# Mutations in a minibinder against a DUF3775 domain-containing protein from Rhodobacterales

Target sequence: MTELAIPPHALRRMIEQLRTLSVADTPSEDAGHDMRRGELQAEIEALDRDQQHELVALLWLGRGDFTDDEWEDAVALARERHVGPCFDYVMSHPMAADELAAGLEEIGHDDVLSDVSR

Starting minibinder sequence: SRWRERLERARTPAELQRVARDLAEVAREALAGGGDTERLREVLRQLPGVEHAKAVELRRRSAALLPPAQAPAFHRIFRDIVLIPP

Here is the predicted structure of the unmutated complex.
């Protein structure tokens, strides 16, 4: 089992927040949507550099860019490539919630997902 | 490009497997001991922009046709050029 620097509860919350933002039927100008987006951004920006690299690596694993035994390689590439602001990169992925969840499953952290809404 | 067009047109598993076999042949030659990987890289540079799931499947199918010793380098080169370009 791979140890993560990102706390599991933070990952669960971020996945839930991403899912909430993605299921809106229409673009919303209400303060609630802006607040939820800003809360997610603040949470990702509160992560240190190592934690942000883990988040990007999880995304890549969930996309299928790496095989299931390449976690350390994925983290190393995230550190090396510097994909720009982490929040912007995550939000550029329409399926980010599903991809993060898939990445967690690939590295054996299914328990983080036990209470995540579908 | 010819490689990207072939890949985009491959809609069945058999068609995708044919592209994968051709790519594996290029990779096998390029990754043979001391081989020059530039030909492989030239082919792979034609592929960015193809649907992501199809690119991932192409890599998987091609790597399965390589000697095990060549698969890690192939995975790395493919990923760096096609899936997560610089």
């Amino acid at each position: 089992m791979t140890e993560l620097a990102i706390p599991p509860h933070a990952l669960r919350r971020m996945i839930e927040q991403l899912r909430t933002l993605s299921v809106a039927d229409t673009p919303s100008e209400d303060a609630g949507h802006d607040m939820r987006r800003g809360e997610l951004q603040a949470e990702i920006e509160a992560l240190d550099r190592d934690q942000q690299h883990e988040l990007v690596a999880l995304l890549w694993l969930g996309r299928g860019d790496f095989t299931d035994d390449e976690w350390e390689d994925a983290v190393a590439l995230a550190r090396e490539r510097h994909v720009g602001p982490c929040f912007d990169y995550v939000m550029s992925h329409p399926m980010a919630a599903d991809e993060l969840a898939a990445g967690l499953e690939e590295i054996g952290h299914d328990d983080v997902l036990s209470d995540v809404s579908r | 490009s010819r490689w990207r067009e072939r890949l985009e047109r491959a809609r069945t598993p058999a068609e995708l497997q044919r592209v994968a076999r051709d790519l594996a042949e290029v990779a096998r030659e390029a990754l043979a001991g001391g081989g020059d990987t530039e030909r492989l890289r030239e082919v792979l540079r034609q592929l960015p922009g193809v649907e992501h799931a199809k690119a991932v499947e192409l890599r998987r199918r091609s790597a399965a046709l390589l000697p095990p010793a060549q698969a890690p380098a192939f995975h790395r080169i493919f990923r760096d050029i096609v899936l997560i370009p610089p």

All structures and outcomes described here were computed, and no affinity was measured.

## Step 1: R79K+I84T

In the starting binder, R79 on helix 5 lay against target F66 and formed a salt bridge with target E70. I84, in the C-terminal loop, packed against target W60, D65, F66 and L77, and its backbone hydrogen-bonded to target R81.

The pair produced a large predicted loss, and the starting design remained the running best. The variant could not be placed reliably on the target. Lysine lacks arginine's flat guanidinium group, and threonine offers less nonpolar surface than isoleucine, so either change could have been responsible.

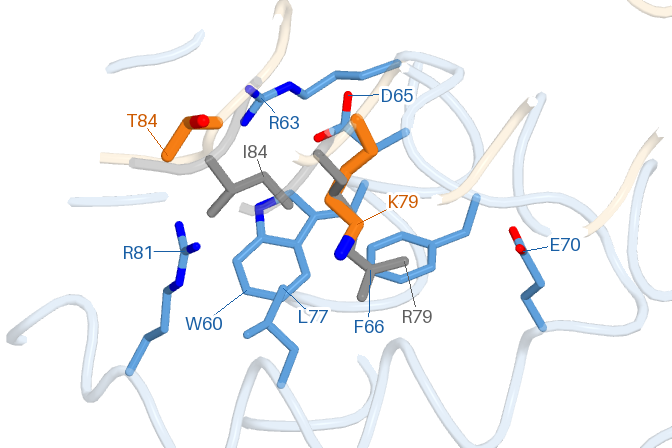
R79K+I84T near target W60, F66, E70 and L77, with old side chains in gray, new ones in orange and target residues in blue. The close-ups each come from a single predicted structure, whose polar contacts are dashed; a bond that most other predictions lack is treated as absent in the text.

## Step 2: V56Q+R79A

Binder V56, on helix 4, rested on G64 in a target loop, while binder R79 contacted target F66 and E70.

This variant ranked far lower and was dropped. No dependable binding mode emerged. Alanine cannot form the salt bridge, and glutamine may have fitted poorly against the glycine, but the effects were not separated.

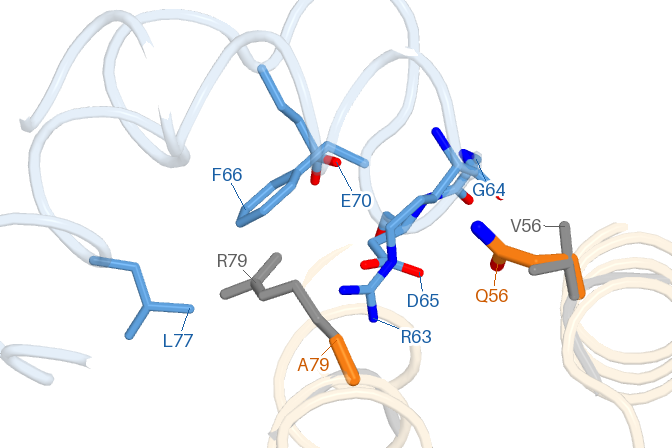
V56Q+R79A overlaid on the earlier pose, near target G64, F66 and E70.

## Step 3: D80E

Binder D80, on helix 5, formed a salt bridge with target R81. The mutation lengthened the side chain while keeping its charge.

The result was a predicted gain, and the variant became the running best. The glutamate only grazed target R81. Binder R79 acquired a hydrogen bond to the backbone of target D65, while binder I84 lost contact with target L77. The original salt bridge therefore seemed dispensable, and the gain may have come from better seating of R79.

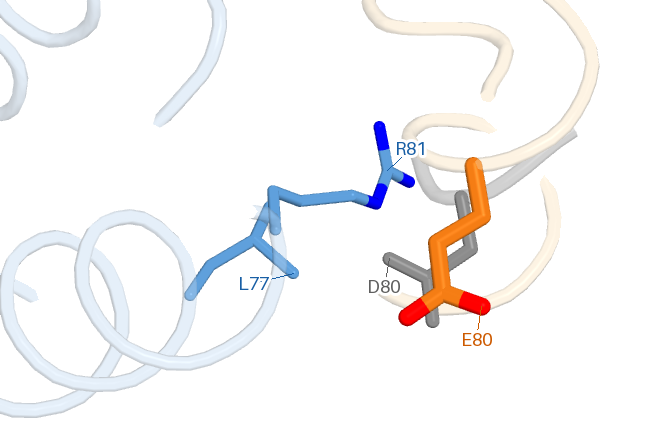
D80E beside target L77 and R81.

## Step 4: R59Y+L83M

Binder R59, on helix 4, hydrogen-bonded to the backbone of target G64 and D65. Binder L83, in the C-terminal loop, packed against target D65 and made a backbone hydrogen bond to target R63.

Predicted binding was much weaker, so neither mutation was kept. The binder's position became uncertain. A rigid tyrosine probably could not reproduce arginine's hydrogen bonds to the loop, although methionine may also have contributed.

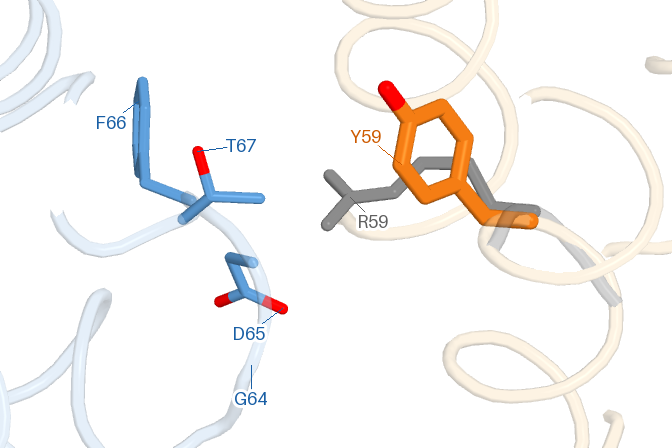
R59Y overlaid on the earlier pose, near target G64, D65, F66 and T67.

## Step 5: H75Q+I84P

Binder H75, on helix 5, made only marginal contact with target E70. Binder I84 lay against target W60 and D65, with a backbone hydrogen bond to target R81.

The variant ranked lower and was set aside. The pose shifted: Q75 packed against and hydrogen-bonded to target T67, whereas P84 had no persistent partner. Binder P85 now met target W60 and L77, and binder P86 met target R63. However, binder H52 lost its packing on target R63, and binder R79 and L83 lost their hydrogen bonds to target D65 and R63, respectively. The new contacts apparently did not compensate for this looser hold.

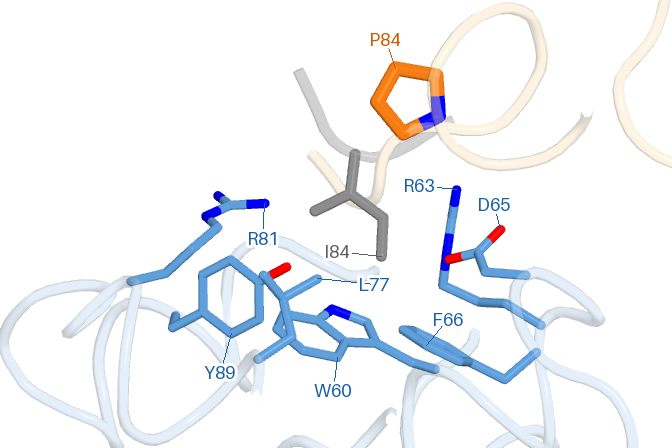
I84P with target W60, R63, D65, L77 and R81.

## Step 6: R59E

This mutation reversed the charge of binder R59, which hydrogen-bonded to the backbone of target G64 and D65.

It was predicted to destabilize the complex greatly and was discarded. No reliable pose was found. Glutamate cannot donate hydrogen bonds to backbone carbonyls, and it may also have been repelled by nearby target D65 and E70.

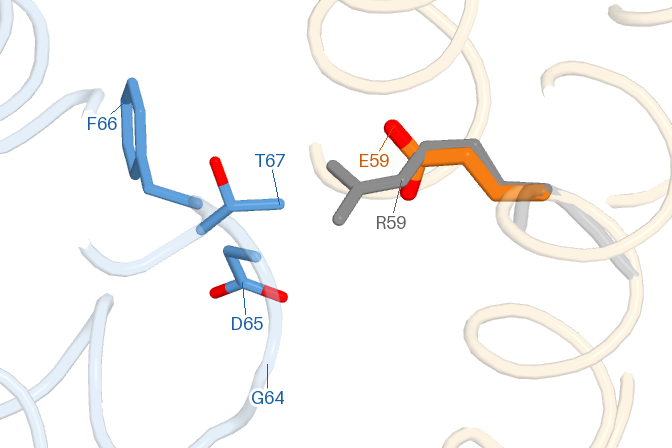
R59E overlaid on the earlier pose, near target G64 and D65.

## Step 7: R79E

Binder R79 lay against target F66, paired with target E70 and hydrogen-bonded to the backbone of target D65.

A large predicted loss followed, leaving the running best unchanged. The variant had no well-defined placement. Glutamate probably removed both the salt bridge and the hydrogen bond while setting like charges together.

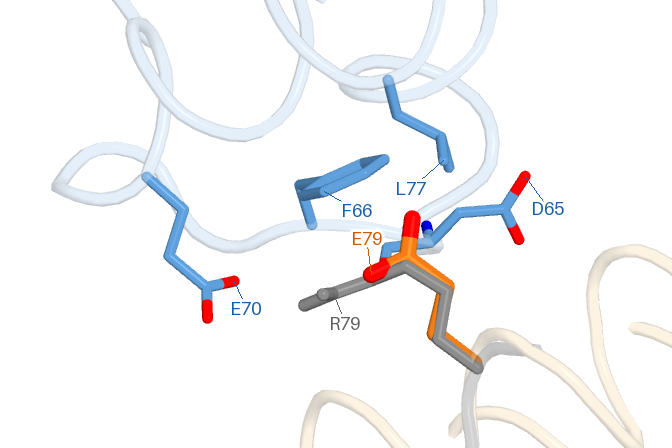
R79E overlaid on the earlier pose, near target D65, F66 and E70.

## Step 8: V56H+P86D

Binder V56 packed against target G64, and the binder's terminal P86 only brushed target R81.

The pair ranked far lower and was not retained. H56 packed against target G64 and D65 and hydrogen-bonded to D65 and the R63 backbone. D86 still made little contact with target R81, and binder E80 gained packing on target L77. These added contacts did not explain the loss, which could have arisen from either mutation.

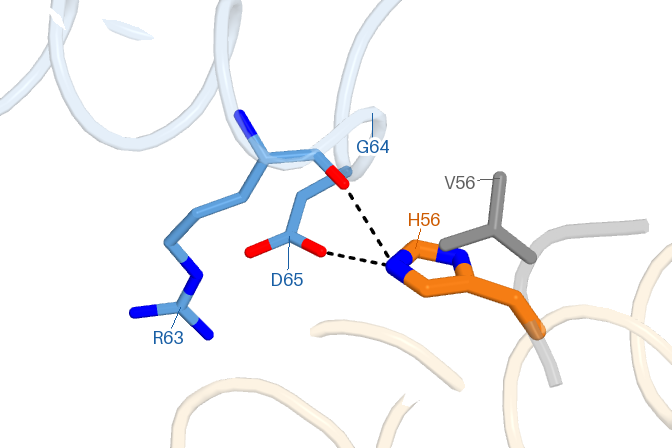
V56H beside target R63, G64 and D65.

## Step 9: L83K

Binder L83 lay against target D65, and its backbone hydrogen-bonded to target R63.

With lysine there, predicted binding was far weaker, and leucine was retained. The complex could not be modelled with confidence. Despite the nearby aspartate, the site appeared to favor a branched nonpolar side chain over a flexible, charged one.

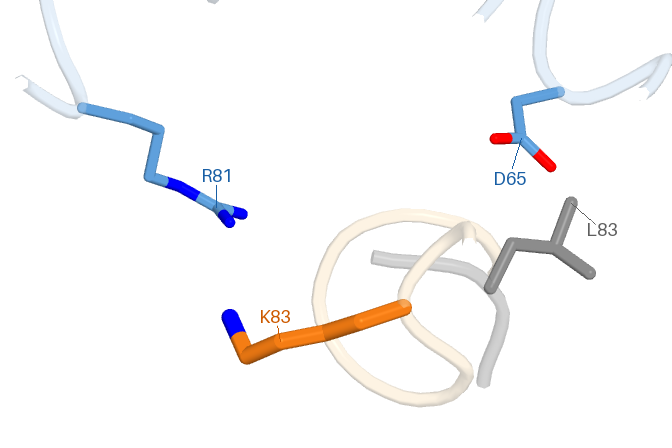
L83K overlaid on the earlier pose, near target D65 and R81.

## Step 10: R79I

Isoleucine replaced binder R79, which combined packing on target F66 with polar bonds to target D65 and E70.

The predicted loss was large, and the mutation was dropped. I79 kept only the F66 contact. Binder R59 formed a salt bridge with target E70 but lost its hydrogen bond to target G64, and binder H52 no longer packed against target R63. Nonpolar contact alone thus seemed insufficient at position 79.

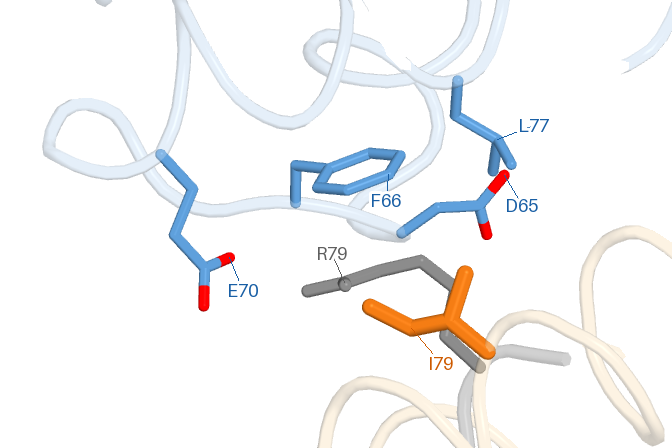
R79I near target D65, F66, E70 and L77.

## Step 11: R41E+L47I

Binder R41 and L47 both lay on helix 3, and neither touched the target consistently.

The variant ranked lower and was not carried forward. The new residues also lacked steady target contacts, so the interface offered no explanation. Altered helix packing or a more negative charge facing an acidic target remained possibilities.

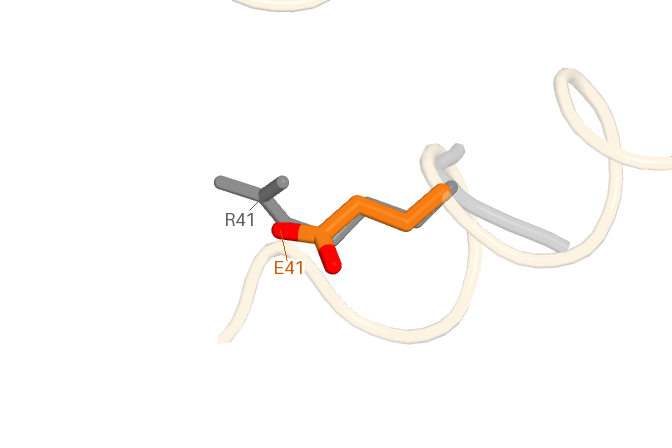
R41E, with no target residue close enough to be drawn.

## Step 12: A55L+I84P

Binder A55, on helix 4, had no persistent target contact. Binder I84 packed against target W60 and D65 and made a backbone hydrogen bond to target R81.

Together the mutations were predicted to stabilize the complex, and both entered the running best. L55 made no steady target contact, while the P84 backbone hydrogen-bonded to target Y89. New hydrogen bonds linked binder H52 to target R63, binder R60 to the target G64 backbone, and the binder R79 backbone to target R81. Binder L83 lost its bond to target R63, and binder P86 now sat among target V56, W60, R81 and Y89.

A rearranged tail may account for the gain. Because I84P had accompanied a predicted loss in step 5, its value may depend on the partner mutation, and neither change could be credited alone.

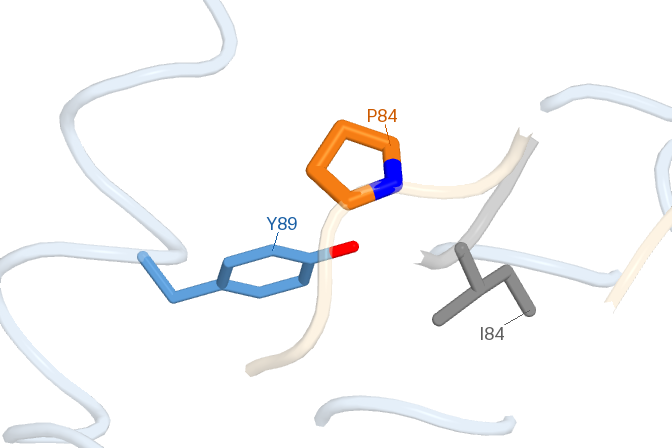
I84P beside target Y89, with the earlier binder overlaid on the variant's pose.

## Step 13: R79N+P85N

Binder R79 contacted target D65, F66 and E70, and also target R81 through its backbone. Binder P85 lay against target R81 and V83.

Predicted binding became much weaker, and the running best stood. No reliable pose was obtained. Asparagine is short and uncharged, so it probably could not replace R79, and at position 85 it may have loosened the tail.

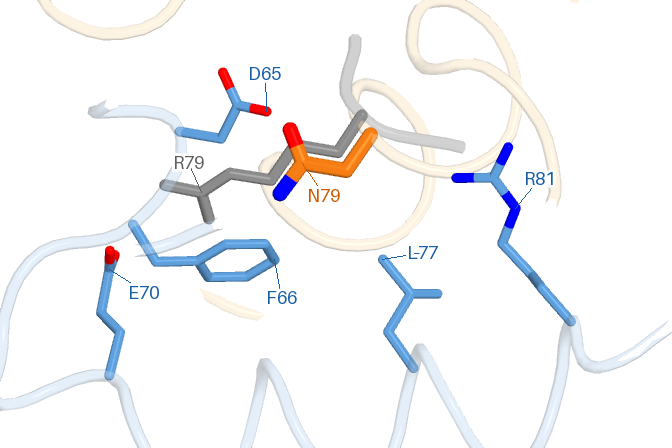
R79N near target D65, F66, E70 and R81.

## Step 14: R59K+P86L

Binder R59 hydrogen-bonded to the backbone of target G64 and D65. Binder P86 packed against target V56, W60, R81 and Y89, with backbone-to-backbone hydrogen bonds to target V83 and G84.

This pair gave a large predicted loss and was discarded. The binding mode became uncertain. Lysine may not have bridged the loop backbone as arginine did, or leucine may have fitted poorly into the space occupied by proline.

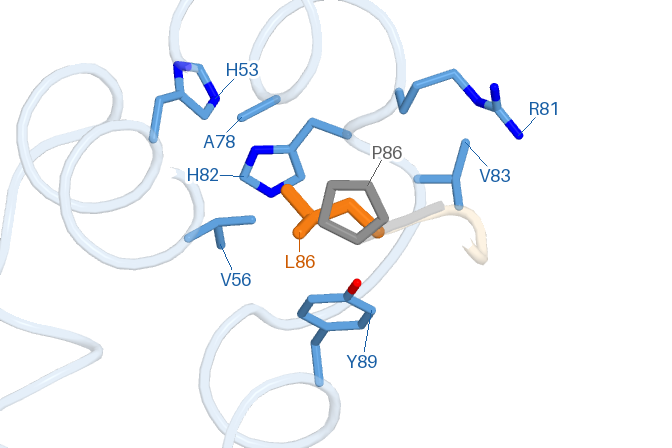
P86L among target V56, R81, V83 and Y89.

## Step 15: A10V+E80L

Binder A10 lay in a loop with no steady target contact. Binder E80 hydrogen-bonded to target R81 through its backbone.

The variant ranked higher and became the running best. V10 likewise had no lasting partner, whereas L80 kept the backbone bond and packed against target L77 and R81. Binder R76 gained a salt bridge with target E80, while binder R79 and L83 lost backbone bonds to target R81. Leucine plausibly suited the nonpolar surface formed by L77 and the stalk of R81, consistent with the dispensable salt bridge in step 3. A contribution from A10V could not be excluded.

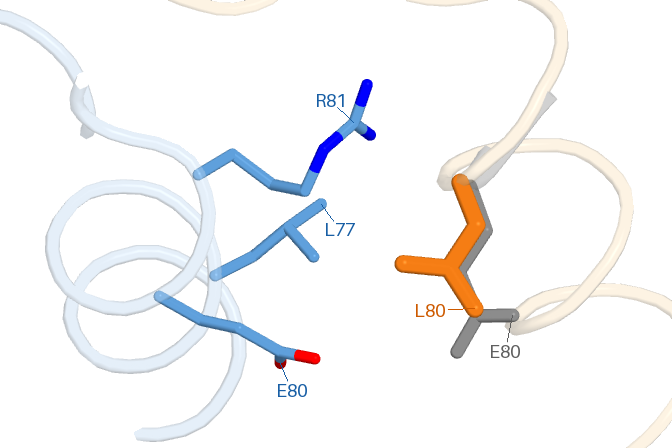
Binder E80L beside target L77, E80 and R81.

## Step 16: H52D+V56H

Binder H52, on helix 4, packed against target R63 and hydrogen-bonded to its side chain, its backbone and target D65. Binder V56 rested on target G64.

The mutations were predicted to destabilize the complex substantially and were not kept. D52 retained only a salt bridge with target R63. H56 packed along target R63, G64 and D65, hydrogen-bonding to D65 and the R63 backbone, and binder L80 lost target L77. As in step 8, a contact-rich H56 accompanied a predicted loss, hinting at crowding, although V56H was never tested alone.

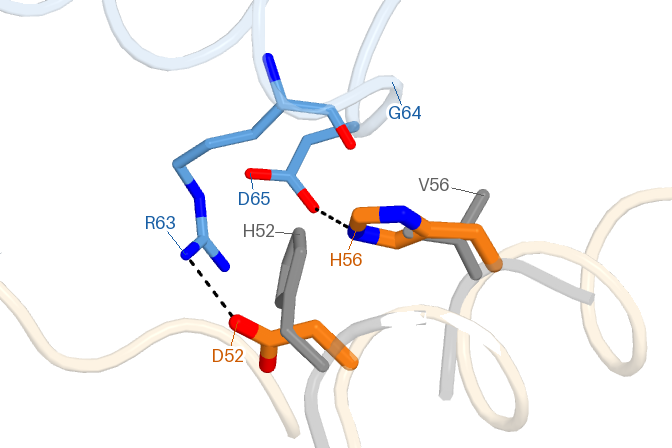
H52D+V56H beside target R63, G64 and D65.

## Step 17: R59Q

Glutamine replaced binder R59, the hydrogen-bond partner of the target G64 and D65 backbone.

The variant ranked far lower, and arginine was retained. Q59 made no persistent target contact. Glutamine can donate hydrogen bonds, but it probably lacked the reach and charge needed here.

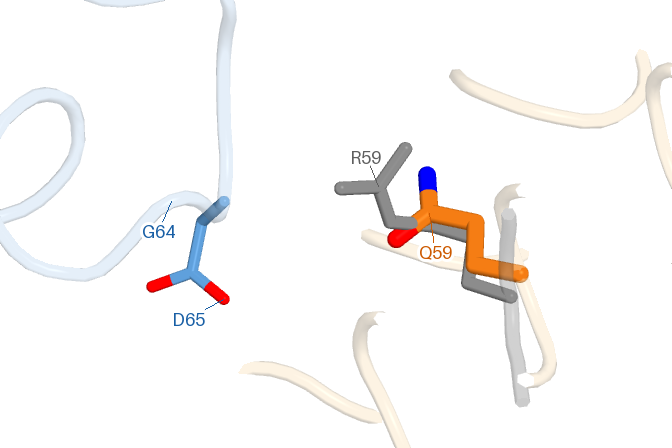
R59Q near target G64 and D65.

## Final design

The overall best came from step 15 and differed from the start by A10V+A55L+D80L+I84P. It ranked far higher than the starting design, and its interface was predicted with confidence.

Final sequence: SRWRERLERVRTPAELQRVARDLAEVAREALAGGGDTERLREVLRQLPGVEHAKLVELRRRSAALLPPAQAPAFHRIFRLIVLPPP

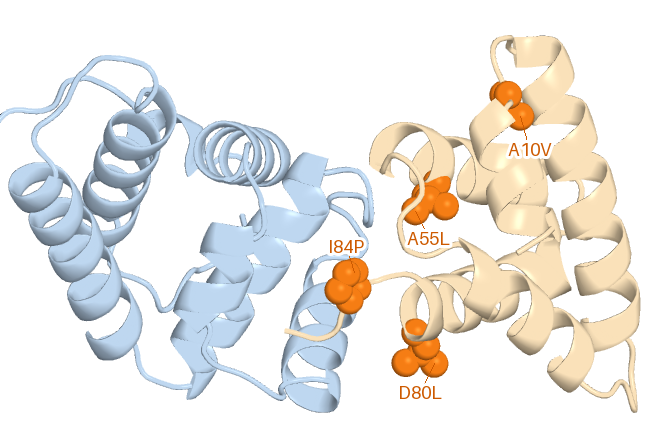
The final complex, with the target in pale blue, the binder in pale orange and side chains that differ from the start as orange spheres.

## What the predictions favored

The predictions favored arginine at binder positions 59 and 79, holding the target loop from G64 to F66, with R79 also pairing with target E70. Every variant replacing either arginine suffered a large predicted loss, including single mutations at each site. Binder H52 against target R63 and D65, and a compact V56 against target G64, completed this patch, although both were changed only in pairs.

Nonpolar side chains were favored nearby: binder L80 against target L77 and R81, and binder L83 against target W60 and D65. The best design ended in prolines at positions 84 to 86, with P86 nestled among target V56, W60, R81 and Y89, though the evidence for each proline came from paired mutations.

The predictions argued against replacing either key arginine, putting lysine at position 83 and, less certainly, enlarging position 56. Additional contacts did not by themselves signal stronger predicted binding.